Side-chain recognition between an antibody Fv and the vitrin LCCL domain

The target is the LCCL domain of human vitrin: TVPQINCDVKAGKIIDPEFIVKCPAGCQDPKYHVYGTDVYASYSSVCGAAVHSGVLDNSGGKILVRKVAGQSGYKGSYSNGVQSLSLPRWRESF

The starting binder is an antibody Fv: VH: QVQLVQSGAEVKKPGASVKVSCKAFGYTFTIYGIHWVRQAPGQGLEWVGWILPDIGLTNYAQKFQGRVTMTRDTSISTAYMELSRLRSDDTAVYYCAREFTEKEPKTIWGQGTMVTVSS VL: DIQMTQSPSSVSASVGDRVTIACRASESISNDLNWYQQRPGKAPQLLIYAASRLGSGVPSRFSGSGSGTDFTLTINSLQPEDFATYYCQQDDSWPRTFGGGTKLEIK

The two are predicted to dock like this:
């Protein structure tokens, strides 16, 4: 079965480089930090980023996440009801 | 409501250090990054650096690398900027500013802290 | 680091005039360019973000344009409160950098 995570789980806390999880409703809340746009620093909420990118809406659902190389900078934006923030260099993205 | 309140003016001698505080009110301190910007008398704005209060992550302008340290104490919602090995051309007003967002496109600035470096 | 060059360094104009201020980046910053207004003795205030979007509460006589390396701030029909110094600032790359400023003075 697909494991369910809560809104505050960050991509960097999940070891697997590729994984499928189920996100609950309500992950657009600004307390679940998201850094970047389309490509996110792994210090970001998995489910918050899913809503920001438009892969999920605020009711949740299943998502596939693939980790990629870190970037020297991330630009925040307001998208799909989520305000993400900017971040300088981070070692890992998704 | 949302405001940043900075510590008072400082007079320092060359070679000393100064630590300026910036206390946040009216919002969740850990969410937004804090920029530090200075302005020498009659001169333009100069970006000094930035800190993310949540984890203490920083980024500094190259000019200040090795002389500036930005820290925070989340229990009292306060950011700090410390500048060491002061010289007379460090005389400036130092501002802290909360980053703006696309959702709220207004920066929040502290009132500024004058640091004067003279012998 | 991305260097930001503003021109002119100062401009004299009258109430009602149209003024244009230029800002150039040393490399492409797409549309990640902000404009700040600073009145004497005050902290700066955000005027324009993302090259062309108005900050909160900013009058429509202010507009911004440009992308890549060349950007323009335009003030239509100057008002007395517009006599201030204007700074561009890029937030495309880390560290952030400001332009040198343009002082707008009454003629």
């Amino acid at each position: 079965t697909v494991p369910q995570i809560n809104c505050d789980v960050k991509a960097g806390k999940i070891i697997d480089p590729e994984f499928i999880v189920k996100c609950p409703a309500g992950c657009q809340d600004p307390k679940y930090h998201v850094y970047g746009t389309d490509v996110y620093a792994s210090y970001s909420s998995v489910c918050g980023a899913a809503v920001h990118s438009g892969v999920l809406d605020n009711s949740g659902g299943k998502i596939l996440v693939r980790k990629v190389a870190g970037q020297s900078g991330y630009k925040g934006s307001y998208s799909n009801g989520v305000q993400s923030l900017s971040l300088p260099r981070w070692r890992e993205s998704f | 409501q949302v405001q940043l309140v900075q510590s008072g003016a400082e007079v320092k001698k060359p070679g000393a250090s100064v630590k300026v505080s910036c206390k946040a009110f009216g919002y969740t301190f850990t969410i937004y990054g804090i920029h530090w910007v200075r302005q020498a008398p009659g001169q333009g704005l100069e970006w000094v650096g930035w800190i993310l209060p949540d984890i203490g992550l920083t980024n500094y302008a190259q000019k200040f690398q090795g002389r500036v340290t930005m820290t925070r104490d989340t229990s009292i919602s306060t950011a700090y900027m410390e500048l060491s090995r002061l010289r007379s051309d460090d005389t400036a007003v130092y501002y802290c500013a909360r980053e703006f967002t696309e959702k709220e496109p207004k920066t929040i600035w502290g009132q500024g802290t004058m640091v004067t470096v003279s012998s | 680091d991305i260097q930001m060059t503003q021109s002119p360094s100062s401009v004299s104009a009258s109430v009602g005039d149209r003024v244009t201020i230029a800002c150039r980046a040393s490399e492409s910053i797409s549309n990640d360019l902000n404009w700040y207004q600073q009145r004497p003795g005050k902290a700066p205030q955000l005027l324009i973000y993302a090259a062309s979007r108005l900050g909160s509460g900013v009058p429509s006589r202010f507009s911004g344009s440009g992308s890549g390396t060349d950007f323009t701030l335009t003030i239509n029909s100057l008002q007395p409160e517009d006599f201030a110094t204007y700074y561009c600032q890029q937030d495309d790359s880390w560290p952030r950098t400001f332009g040198g400023g343009t002082k707008l003075e009454i003629k």

Binder residues are marked HC (heavy chain) or LC (light chain), and unmarked residues belong to the target. Numbering is sequential along each chain and follows no antibody scheme. All structures and outcomes are computed, and none has been confirmed by experiment.

At the starting site, CDR-H2 lies against a largely nonpolar surface formed by Tyr35, Tyr43, Leu87, Pro88 and Trp90, with LC Trp94 alongside on Ser86, Leu87 and Pro88. CDR-H3 meets the strand residues Tyr78 and Gln83, and HC Tyr32 rests on Leu85. LC Asp32 and LC Asp91 form salt bridges with Lys75. Each round alters the incumbent, the best design so far.

1. When the swaps HC leucine 57 to tyrosine and LC aspartate 92 to asparagine are introduced, predicted binding improves. HC Tyr57 keeps the leucine's packing against Leu87, Pro88 and Trp90, and adds a hydrogen bond to the Arg89 backbone. LC position 92 has no lasting contact before or after. The new bond is the likelier cause, although the swaps are not tested separately. Both are carried forward.

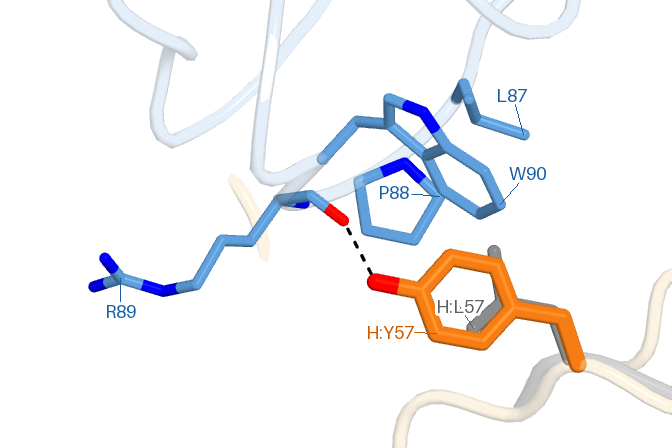
HC leucine 57 to tyrosine beside Leu87, Pro88, Arg89 and Trp90, with the old side chain gray, the new one orange and target residues blue. Here and below, any dashes link polar atoms that lie close in one sampled model; a bond that most other predictions lack is treated as absent in the text.

2. Swapping HC leucine 52 to tryptophan and HC tyrosine 57 to phenylalanine should make binding far weaker. The variant cannot be placed reliably on the target, so its contacts are unknown. Tryptophan may be too bulky for the space HC Leu52 occupies against Tyr35, and phenylalanine lacks the hydroxyl that bonds to the Arg89 backbone. The incumbent stays.

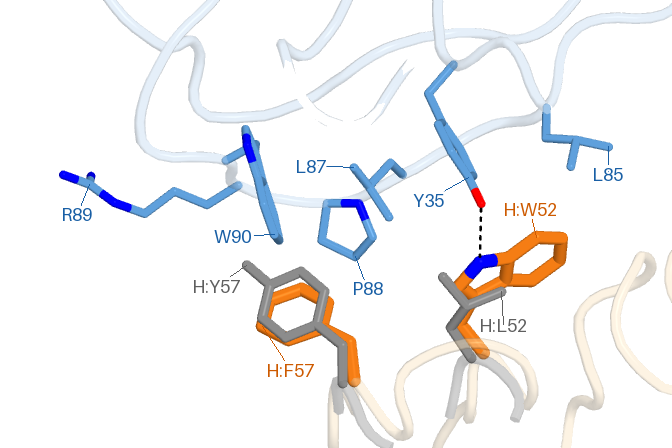
HC leucine 52 to tryptophan and HC tyrosine 57 to phenylalanine, with Tyr35, Leu85 and Leu87 through Trp90.

3. In this round, HC aspartate 54 to histidine and HC lysine 103 to phenylalanine lower the modelled affinity. HC His54 still hydrogen-bonds to Tyr43 and adds packing against it and His33. HC Phe103, like the lysine, lies on Tyr78 and bonds to Gln83 through its backbone. These contacts do not explain the decline, though each swap removes a charge. Neither is kept.

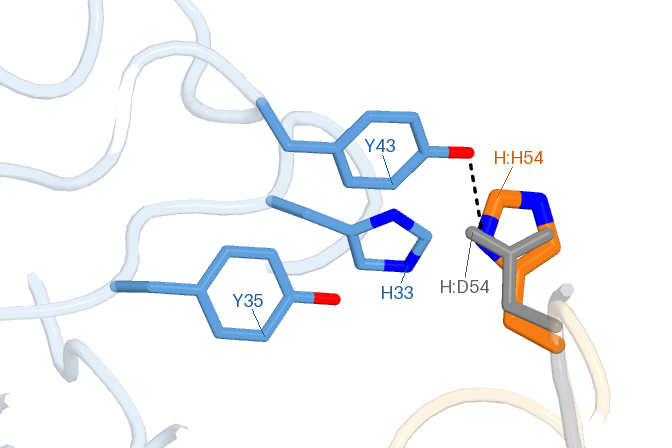
HC aspartate 54 to histidine, with His33, Tyr35 and Tyr43.

4. For the variant with HC aspartate 54 to leucine and HC tyrosine 57 to histidine, predicted affinity declines sharply. No dependable binding geometry emerges. A leucine side chain cannot supply the aspartate's hydrogen bond to Tyr43, and histidine offers Leu87, Pro88 and Trp90 a smaller, more polar ring. Either could be responsible, and the incumbent is unchanged.

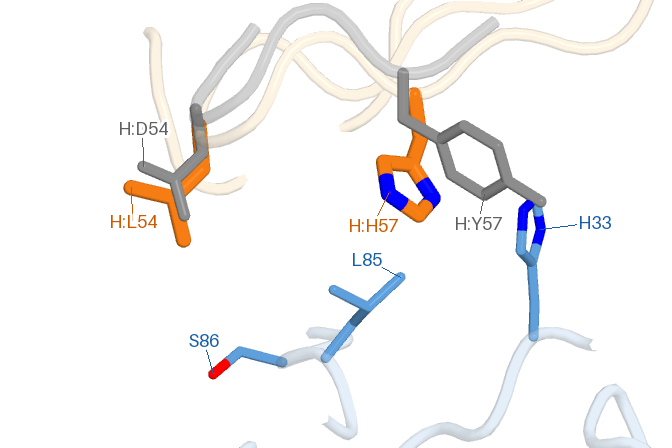
HC aspartate 54 to leucine and HC tyrosine 57 to histidine, with the old binder overlaid on the new pose near His33, Leu85 and Ser86.

5. When HC asparagine 59 to phenylalanine and HC glutamate 99 to tyrosine are introduced, computed binding weakens. HC Phe59 rests on Pro88 as the asparagine does, while HC Tyr99 loses the glutamate's glancing contact with Leu85 and Ser86. Elsewhere, HC Ile31 gains packing on His33 and HC Thr101 a hydrogen bond to Gln83. Neither ring finds a new partner, but the cause of the loss is unclear. Both swaps are dropped.

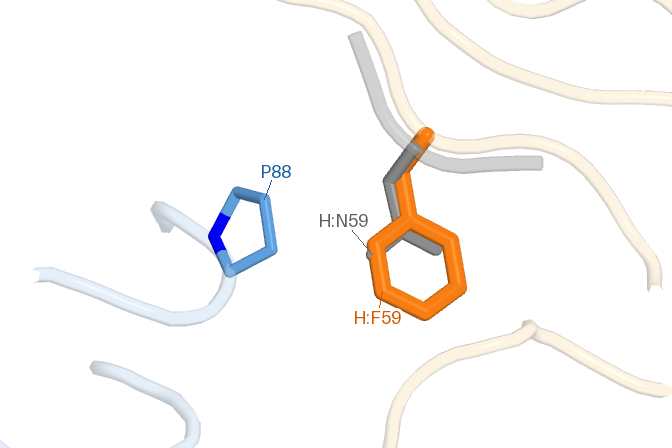
HC asparagine 59 to phenylalanine beside Pro88.

6. Swapping HC isoleucine 31 to phenylalanine and LC aspartate 91 to glutamine is expected to weaken binding. HC Phe31 settles against Pro30 and His33, whereas the isoleucine only grazes His33 and Leu85. Hydrogen bonds also appear from HC Asp54 to His33 and from LC Asn92 to Lys75. However, neutral LC Gln91 gives up the Lys75 salt bridge, and HC Tyr32 leaves Leu85. These losses apparently outweigh the gains, and the incumbent stands.

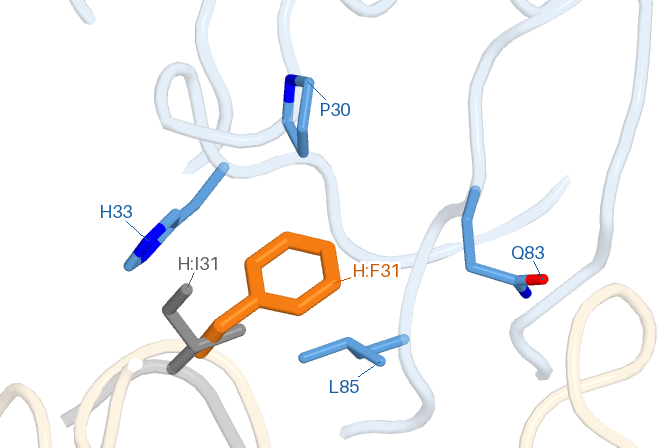
HC isoleucine 31 to phenylalanine, with Pro30, His33, Gln83 and Leu85.

7. Here, HC phenylalanine 100 to leucine and HC threonine 101 to leucine are predicted to make the binder stickier toward the target. HC Leu101 packs against Gln83 as the threonine does, and HC position 100 stays out of regular contact. Elsewhere, HC Glu99 now lies on Leu85 and hydrogen-bonds to the Ser86 backbone, and HC Ile31 meets His33, while HC Glu102 loses its packing on Tyr78. The pair may act indirectly, by reseating CDR-H3. Both swaps join the incumbent.

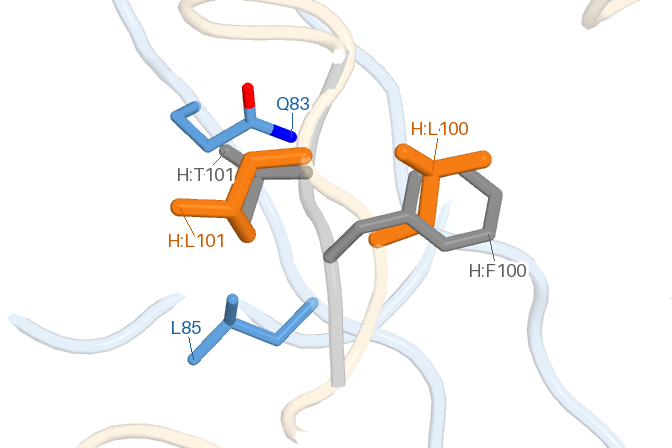
HC phenylalanine 100 to leucine and HC threonine 101 to leucine, with Gln83 and Leu85.

8. With HC glutamate 99 to serine and LC tryptophan 94 to methionine, computed affinity falls steeply. The variant's placement is too uncertain for contacts to be read. In the incumbent, HC Glu99 bonds to Ser86, while LC Trp94 covers Ser86 through Pro88 and bonds to the Leu87 backbone. Serine is probably too short for the first role, and methionine lacks the ring and donor for the second. Neither swap is retained.

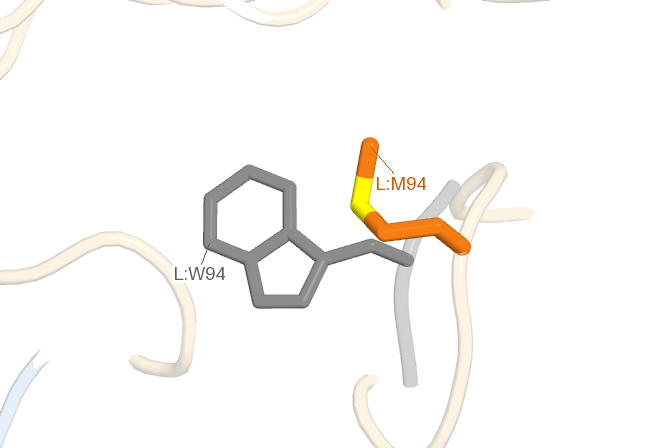
LC tryptophan 94 to methionine, with the old binder overlaid on the new pose and no target residue near enough to draw.

9. When HC tyrosine 57 to leucine and LC aspartate 91 to threonine are introduced, predicted binding weakens. HC Leu57 preserves the packing on Leu87, Pro88 and Trp90 but forfeits the Arg89 backbone bond, and LC Thr91 loses the salt bridge and packing with Lys75. HC Ile31 also leaves His33, and LC Trp94 loses its bond to Leu87. As rounds 1 and 6 suggest, polar contacts at the swapped positions seem to matter, though their shares cannot be separated. The incumbent stays.

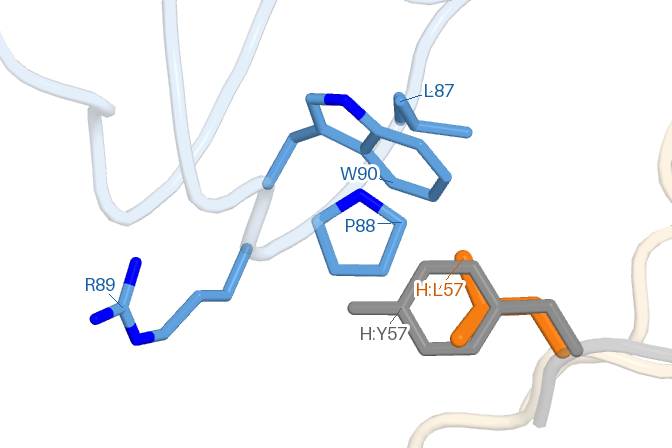
HC tyrosine 57 to leucine, with Leu87, Pro88, Arg89 and Trp90.

10. Swapping HC leucine 101 to isoleucine and HC lysine 103 to arginine is expected to loosen binding. HC Ile101 still meets Gln83. HC Arg103 keeps the lysine's contacts and adds a hydrogen bond to Tyr78 and packing on Gln83. Yet HC Glu99 no longer rests on Leu85, nor HC Ile31 on His33. Both contacts date from round 7, so the altered shapes may disturb the seating reached there. The swaps are discarded.

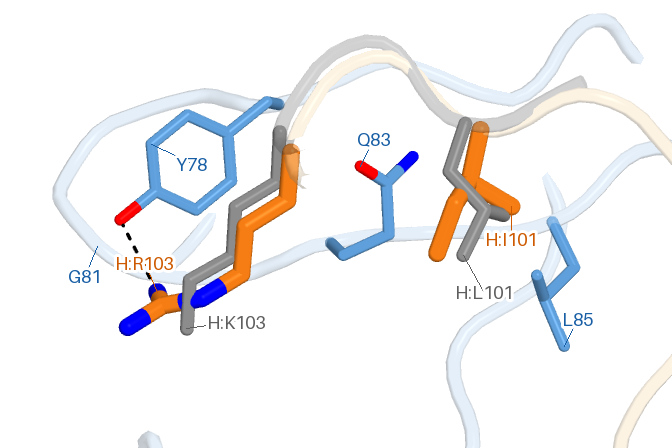
HC leucine 101 to isoleucine and HC lysine 103 to arginine, with Tyr78, Gly81, Gln83 and Leu85.

11. In this round, HC leucine 52 to valine renders the modelled binder far less sticky. The leucine packs against Tyr35, whereas the shorter valine only brushes Tyr35 and Leu87. HC Tyr57 also loses its packing on Trp90, and LC Asp91 its packing on Lys75. New contacts from HC Trp50 to Ser86 and HC Asp54 to His33 do not compensate. This lone swap shows that the position is sensitive, probably to reach and shape, since both side chains are nonpolar. The leucine stays.

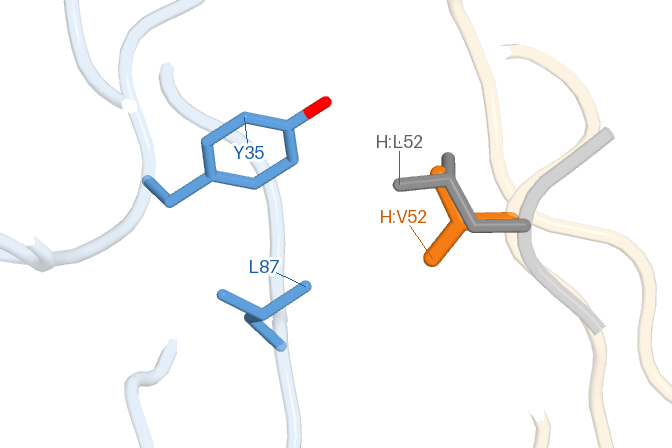
HC leucine 52 to valine, with Tyr35 and Leu87.

12. For the variant with HC threonine 107 to valine and LC tryptophan 94 to methionine, predicted affinity declines greatly. Neither residue at HC position 107 holds the target. LC Met94 retains Pro88 but loses the packing on Ser86 and Leu87 and the backbone bond. HC Asn59 and LC Asp91 lose packing on Pro88 and Lys75 respectively, although HC Glu102 regains it on Tyr78. Together with round 8, this points to the missing indole as the likely cause. The incumbent stands.

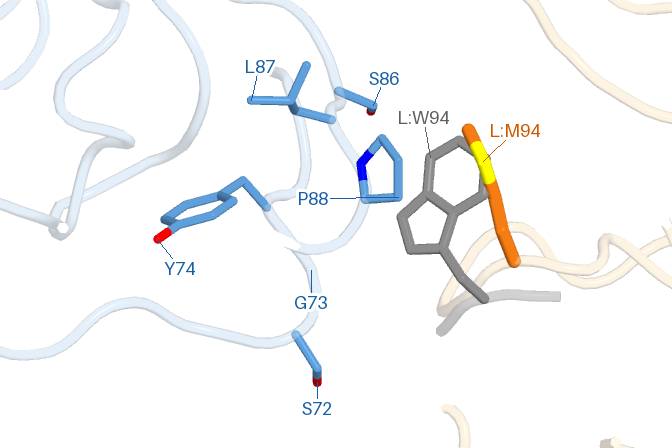
LC tryptophan 94 to methionine, with Ser72 through Tyr74 and Ser86 through Pro88.

13. When HC proline 105 to glycine is introduced, computed binding improves slightly. Neither residue makes sustained contact with the target, so the contacts offer no explanation. Glycine permits backbone angles that proline forbids and may let CDR-H3 settle with less strain. The swap is carried forward.

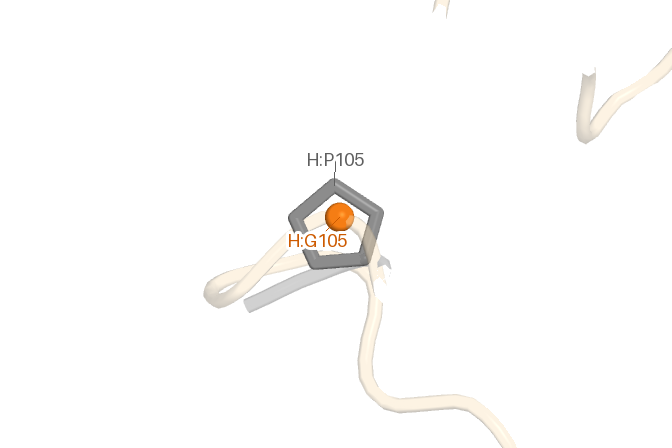
HC proline 105 to glycine, with no target residue near enough to draw.

14. Swapping HC glutamate 102 to tyrosine and LC arginine 96 to tyrosine is expected to weaken binding. HC Tyr102 keeps the contacts with Ser77 and Gln83 but trades the Tyr78 backbone bond for a hydrogen bond and packing with Lys75. LC position 96 merely skims Ser86 either way. HC Ile31 shifts from His33 to Pro30, HC Asp54 engages His33, and LC Asp91 loses its packing on Lys75. HC Tyr102 may sacrifice a useful anchor to crowd an already paired lysine. Neither swap is kept.

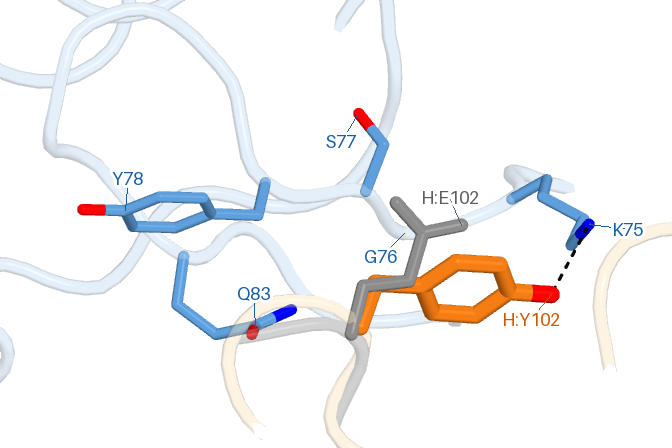
HC glutamate 102 to tyrosine, with Lys75 through Tyr78 and Gln83.

The best design is the incumbent from round 13, which carries HC Tyr57, HC Leu100, HC Leu101, HC Gly105 and LC Asn92 and is predicted to bind far better than the start.

Its sequence is: VH: QVQLVQSGAEVKKPGASVKVSCKAFGYTFTIYGIHWVRQAPGQGLEWVGWILPDIGYTNYAQKFQGRVTMTRDTSISTAYMELSRLRSDDTAVYYCARELLEKEGKTIWGQGTMVTVSS VL: DIQMTQSPSSVSASVGDRVTIACRASESISNDLNWYQQRPGKAPQLLIYAASRLGSGVPSRFSGSGSGTDFTLTINSLQPEDFATYYCQQDNSWPRTFGGGTKLEIK

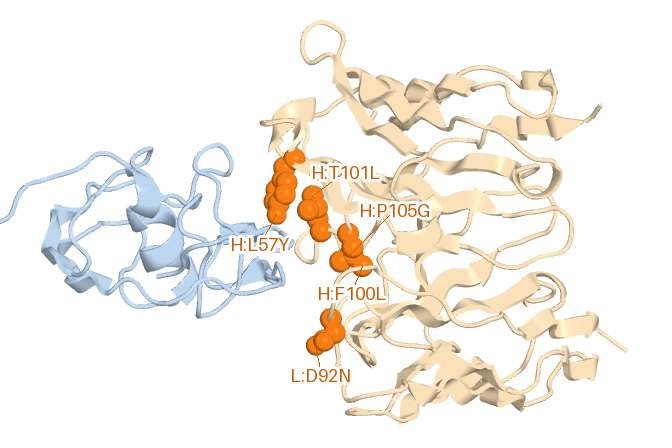
The whole final complex, with the target pale blue, the binder pale orange and the side chains that differ from the start as orange spheres.

For this target, the predictions favor closely fitted packing combined with hydrogen bonds to the target's backbone. On the nonpolar surface, that means leucine at HC 52 against Tyr35, and aromatic side chains that can also hydrogen-bond around Leu87 and Pro88: tyrosine at HC 57 and tryptophan at LC 94. Among polar contacts, they favor aspartates at LC 32 and LC 91 beside Lys75, aspartate at HC 54 for Tyr43, and glutamates at HC 99 and HC 102 for the Ser86 and Tyr78 backbones. The rest of CDR-H3 fares best with leucines at HC 100 and HC 101, lysine at HC 103 along Tyr78 and, by a small margin, glycine at HC 105.

The predictions disfavor shortening HC Leu52, replacing the LC Trp94 ring with a flexible chain, neutralizing LC Asp91, and putting aromatic rings in place of the polar interface residues. Only HC 52 and HC 105 are tested alone, so the other preferences are inferred from paired swaps or, for LC 32, from contacts only. Extra contacts at a swapped residue are a poor guide to predicted affinity, particularly when established ones disappear elsewhere.